The target is the probable chemoreceptor glutamine deamidase CheD from Cytophagales.

Target sequence: MASLKRYFITNGQFLITTAQTEIYTVLGSCVSVCLWDKQRQMAGMNHYLLPGSKDSPKGDADLGYSSIAMLIRSMLNRGAHVENIEAKVFGGCNSWSNDHPLFSVGKRNVEVANTLLQQTGIQIIAQHTGGSYGRKIIFNTATSKVKMFMLSRSAAEVNEAIRRGFSC

Starting nanobody, numbered sequentially along the chain: QVQLQESGGGLVQAGGSLRLSCKASGITAGINRATWYRQAPGKERELVALIFGGNKTITVDSVKGRFTISRDNVQNTVYLEMNNLKPEDTAVYYCNARFIGSTPNYWGQGTQVTVSS

Predicted complex (target, then binder):
Amino acid sequence: MASLKRYFITNGQFLITTAQTEIYTVLGSCVSVCLWDKQRQMAGMNHYLLPGSKDSPKGDADLGYSSIAMLIRSMLNRGAHVENIEAKVFGGCNSWSNDHPLFSVGKRNVEVANTLLQQTGIQIIAQHTGGSYGRKIIFNTATSKVKMFMLSRSAAEVNEAIRRGFSC
Amino acid sequence: QVQLQESGGGLVQAGGSLRLSCKASGITAGINRATWYRQAPGKERELVALIFGGNKTITVDSVKGRFTISRDNVQNTVYLEMNNLKPEDTAVYYCNARFIGSTPNYWGQGTQVTVSS
């Protein structure tokens, strides 16, 4: 018997499923939007790197503006109903000194998610964003719950935890 | 108090066109998001198109290129232009809307579209 399938996603990727799985990722300044249609029991999850804008190229899933739109569109094409979709938003830490050009990238990534979800009327029901440390999140698509772990350890320790999870 | 009323349905031959309207009354706020759904006999209701902030639209693949959603915020009316209709488009069509500054979704009572071969 196959065990519960696990999927890792990273920047520029998203996954949509009605199966019972775990979808996980690691987030620094990147943001993940986790969508759940409670009536269809359909989950969607992305991971984007930079905020982008409404002028960004369609299909560039590294950009939040494009990635979130693609995620929503893909869920609707698979039968999701937009009024039943709830969102959870994670990531967007700010880890650079005040003089770095990317100092606010995490904040801007979070702002894109808030703006687009508000524009579509999708309610954010949970959010854990900002701060100075990265996150590992696991989206259980059977229960809609997201487990989150703060990454307060060294880069080597974080890399080891990721490798153990990836080898499931 | 808030009401959505669909109109424009009817009987049409395959390959034909119809334009559905959904007029909102009982509210002064503009439309934040509007959606057209359809439900064929014995089937679950399915989303076909939505329009939201900045007049951006999403149309599902099964009707892409044939159906176009639009709105007139001055008249609080949402439209669905349906072209090249097929018998499988036969359904009751419902509009759904959420208004600026509001959390509830509102539903119309539906309008029947019947496409004969």

All structures and binding effects described here come from computation, and experiments would be needed to confirm them.

The first candidate, I58L, is predicted to weaken binding greatly. The binder's Ile58, in CDR2, rests against the target's helical residues Arg73 and Leu76, whereas the leucine version yields no reliable model of the complex. Both side chains are hydrophobic and equal in size, so the position of the branch may matter here. The starting design remains the current lead.

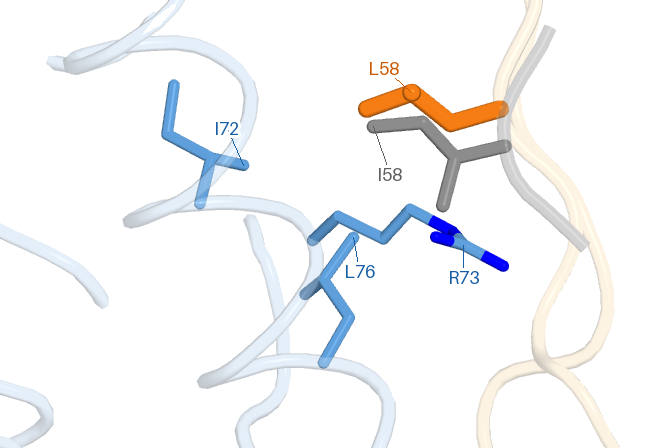
I58L beside target Ile72, Arg73 and Leu76, with the old side chain in gray, the new one in orange and target residues in blue. Here and below, any dashes link polar atoms that lie close in one sampled model; the text follows the consensus of the predictions, so the two can differ.

With A29S, predicted affinity is essentially unchanged. Neither alanine nor serine at this CDR1 position keeps a contact with CheD. Elsewhere, binder Asp61 settles against target Asn77 without evident benefit, and the swap is left out.

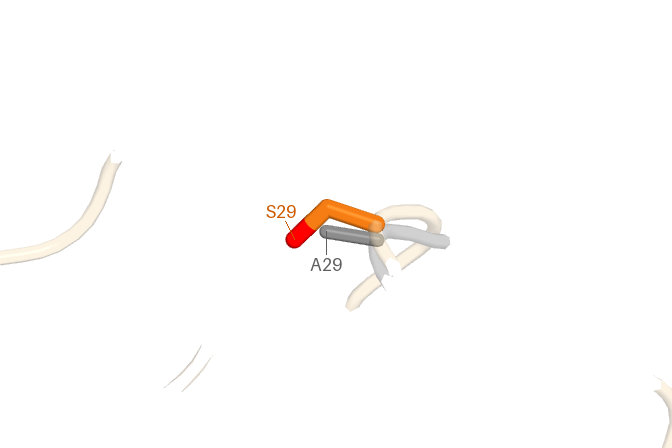
A29S, with no target residue near enough to be drawn.

L50F makes the modelled interaction stronger. The binder's Leu50, in CDR2, only grazes target Leu76, while phenylalanine lies against Leu76, Val82 and Thr120. The larger, flat ring probably covers this mostly nonpolar patch more fully. Binder Asp61 also gains packing and a hydrogen bond with target Asn77, although target Val82 loses its packing with binder Arg33 and its backbone hydrogen bond with binder Tyr37. This candidate becomes the current lead.

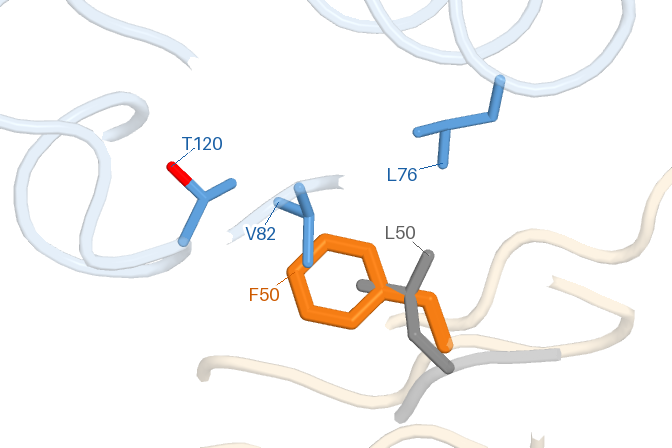
L50F with target Leu76, Val82 and Thr120.

N96D+N105Q, both in CDR3, comes out far behind in the prediction. In the current lead, Asn96 has no lasting target contact and Asn105 just reaches target Glu83. After the swaps, the nanobody cannot be placed with confidence. An aspartate near Glu83 could cause charge repulsion, but its effect cannot be separated from that of the longer glutamine. Neither is kept.

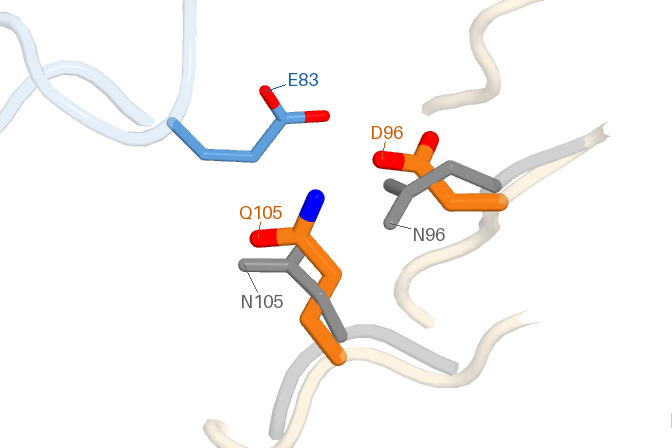
N96D+N105Q near target Glu83, laid onto the earlier design's pose.

P104A leaves the modelled interaction about where it was. This CDR3 position makes no persistent contact with CheD as either proline or alanine, and the loop appears not to need proline's rigidity. The current lead keeps Pro104.

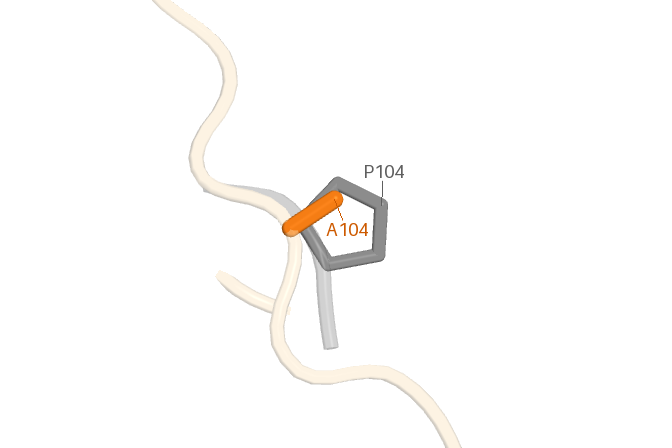
P104A, with no target residue within drawing range.

For F50L+P104A, predicted affinity is lower. Returning to leucine trades the ring's broad packing for a glancing touch on target Leu76. Binder Arg33 regains contact with target Val82, while binder Asp61 loses a salt bridge to target Arg73. Because P104A alone makes little difference and Ala104 still has no steady partner, the loss points to position 50. Phe50 stays.

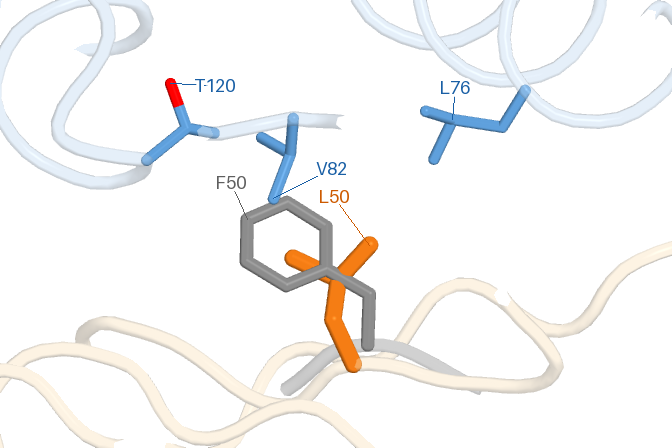
F50L with target Leu76, Val82 and Thr120.

G53W+R98L is expected to hurt badly. The binder's Gly53, in CDR2, sits at the edge of target Gln119, and its Arg98, in CDR3, lies against target Gly121 and hydrogen bonds to that residue's backbone. The candidate has no dependable bound arrangement. Leucine's side chain cannot form that bond, and tryptophan may crowd a spot suited to glycine, so either swap could be responsible. Both are dropped.

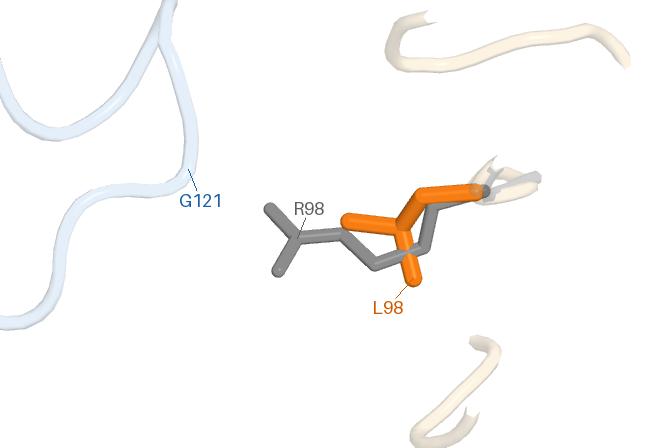
R98L beside target Gly121, laid onto the earlier design's pose.

N96R is predicted to weaken binding. Unlike asparagine, arginine at this binder position reaches target Glu83, packing against it and forming a salt bridge. Binder Arg33 also gains packing with target Thr120. However, binder Phe50 comes away from target Leu76, and binder Arg98 loses its hydrogen bond to target Gly121. An attractive new charge pair can apparently cost more than it gives when established contacts shift, and Asn96 is retained.

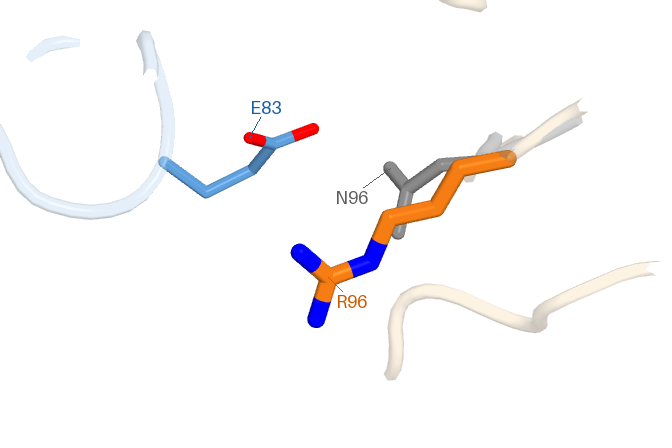
N96R with target Glu83.

With F50Y, the modelled interaction gets much weaker. Tyrosine adds only a hydroxyl to the binder ring that covers target Leu76, Val82 and Thr120, yet no convincing complex emerges. That polar group may lack room, or it may be buried without a hydrogen-bonding partner. The current lead is unchanged.

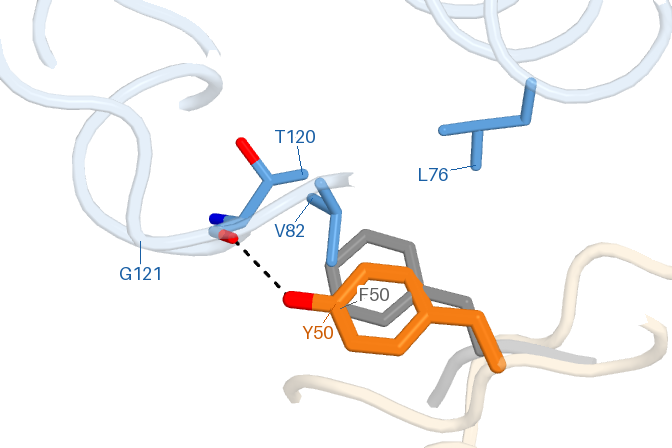
F50Y among target Leu76, Val82, Thr120 and Gly121.

Predicted affinity is far lower for R33P+T59A. In the current lead, Arg33 of CDR1 hydrogen bonds to the backbone of target Thr120, and Thr59 of CDR2 lightly brushes target Arg73 and Asn77. The candidate's position on CheD is uncertain. Proline removes arginine's hydrogen-bond donors and constrains the loop, a plausible cause, though T59A may contribute too. The pair is set aside.

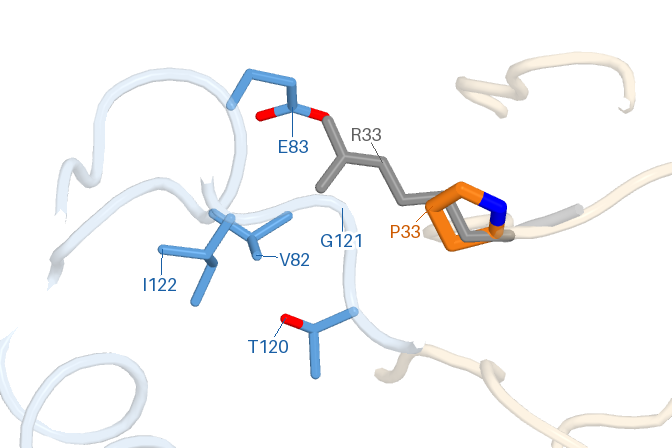
R33P laid onto the earlier design's pose, near target Val82, Glu83, Thr120 and Gly121.

R33L+F50Q is expected to hurt severely. It removes the binder side chain that bonds to the backbone of target Thr120, and puts a flexible polar amide in place of the ring covering target Leu76 and Val82. Each position arguably receives the opposite of the chemistry it uses. With no trustworthy model of this complex, the blame cannot be divided, and neither swap goes forward.

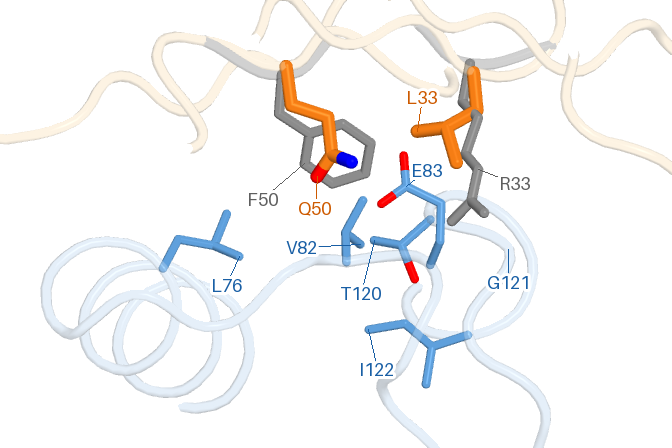
R33L+F50Q laid onto the earlier design's pose, with target Leu76, Val82, Glu83 and Thr120.

The candidate R33W+F52Q falls far behind in the prediction. Alongside Arg33's hydrogen bond, the current lead uses Phe52 of CDR2 to cover target Gln119 and Thr120. No well-defined binding mode survives the swaps. Tryptophan may be too bulky and rigid to stand in for arginine, and glutamine offers less packing surface than phenylalanine, but neither effect is isolated. Both original residues stay.

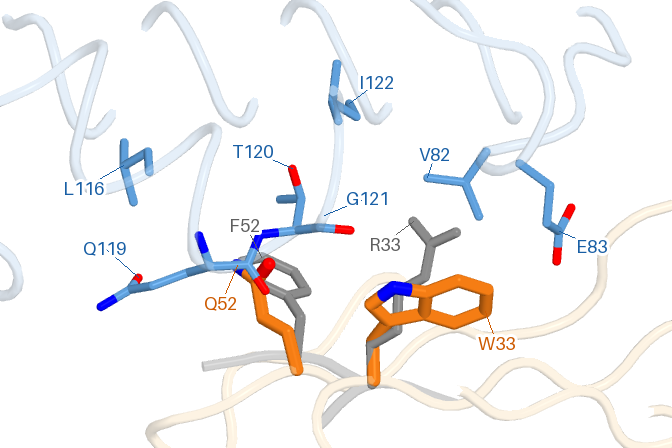
R33W+F52Q laid onto the earlier design's pose, with target Val82, Glu83, Gln119 and Thr120.

F50W+R98H is predicted to weaken binding sharply, and the resulting complex is too uncertain to read contacts from. Tryptophan could overfill the space that binder Phe50 occupies among target Leu76, Val82 and Thr120. Histidine, being shorter than binder Arg98, could fall short of the backbone of target Gly121. Either would fit the result, and the current lead stands.

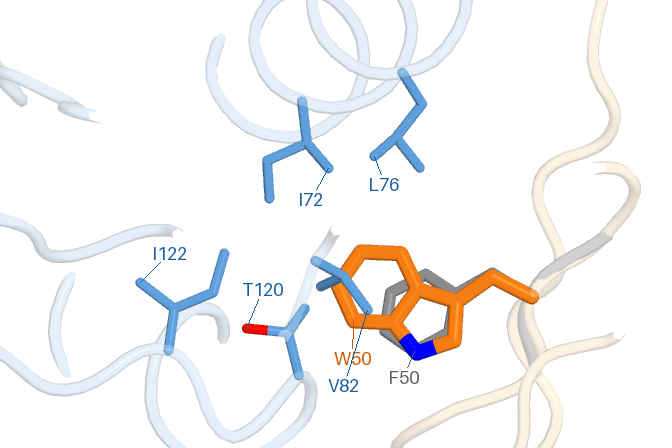
F50W laid onto the earlier design's pose, among target Ile72, Leu76, Val82, Thr120 and Ile122.

A29S+N32L comes out ahead in the prediction. In CDR1, position 29 still makes no lasting contact, but Leu32 now leans on target Gln119, where asparagine had no steady partner. Neighbouring binder Arg33 also gains packing against target Glu83. Glutamine has a polar tip, but its methylene groups offer a surface that leucine can cover. Since A29S alone changes little in the starting design, N32L is the likelier source of the gain. Both swaps enter the current lead.

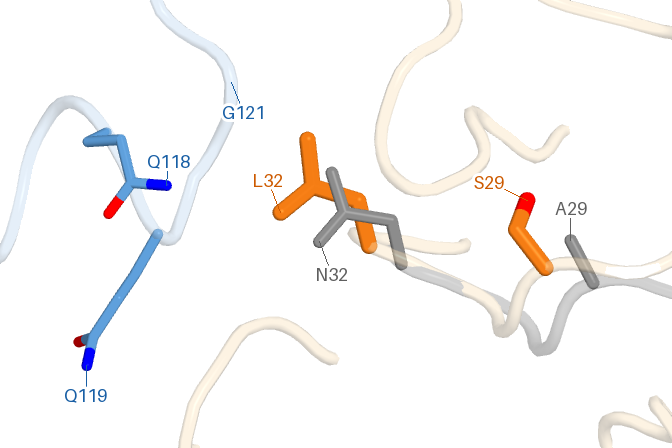
A29S+N32L with target Gln118, Gln119 and Gly121.

With F52H, predicted affinity is much lower. The binder's Phe52 rests on target Gln119 and Thr120, while the histidine version finds no reliable placement. Histidine is aromatic but smaller and more polar, which suggests that this position needs a broad nonpolar face. Phe52 is kept.

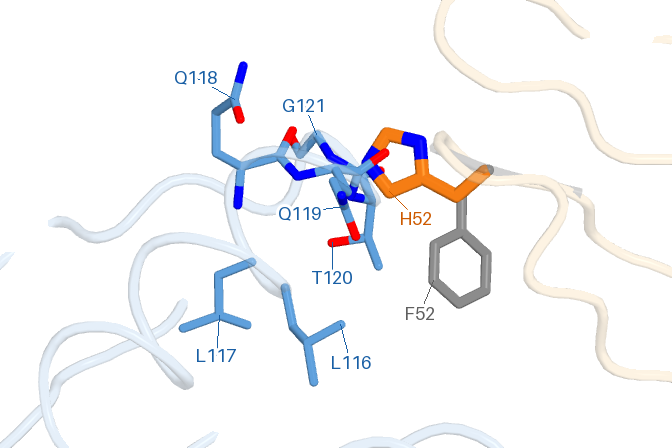
F52H laid onto the earlier design's pose, beside the target stretch from Leu116 to Gly121.

The best design overall carries A29S+N32L+L50F. It comes out far ahead of the starting nanobody in the prediction, and its interface is modelled with moderate confidence.

Final sequence: QVQLQESGGGLVQAGGSLRLSCKASGITSGILRATWYRQAPGKERELVAFIFGGNKTITVDSVKGRFTISRDNVQNTVYLEMNNLKPEDTAVYYCNARFIGSTPNYWGQGTQVTVSS

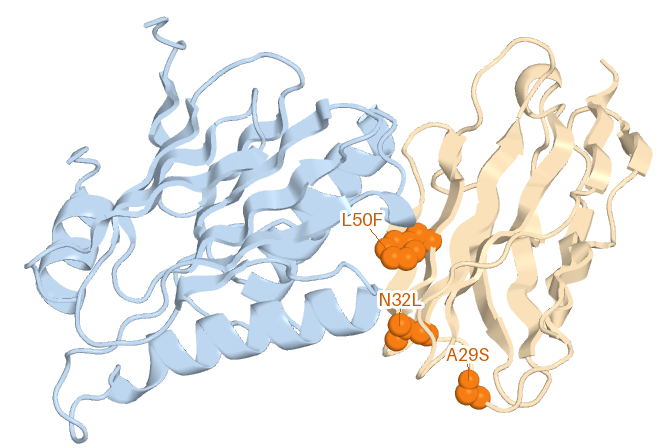
The whole final complex, with the target in pale blue, the binder in pale orange and the side chains changed by A29S+N32L+L50F as orange spheres.

Against this target, the predictions favor a binder that lays closely fitting nonpolar side chains across CheD's Leu76, Val82, Gln119 and Thr120. Phenylalanine is the preferred residue among those tried at binder position 50, where leucine seems too small and tyrosine too long or polar. Phenylalanine is also favored at 52, isoleucine at 58 against target Ile72 and Arg73, and probably leucine at 32. Around this core, the favored designs keep binder Arg33 and Arg98, whose long side chains hydrogen bond to the target backbone at Thr120 and Gly121, although both are only ever replaced alongside other swaps.

The binder's framework also takes part in the modelled interface, with Leu47 on target Leu76 and Val82, Tyr37 on target His81 and Glu83, Glu44 paired with target Arg40, and Asp61 on target Asn77. No candidate tests these positions. The predictions argue against making the rings at binder positions 50 and 52 more polar, moving the branch at 58, or reaching for a salt bridge from 96 at the expense of existing contacts. Small swaps at 29 and 104, away from the target, are expected to matter little.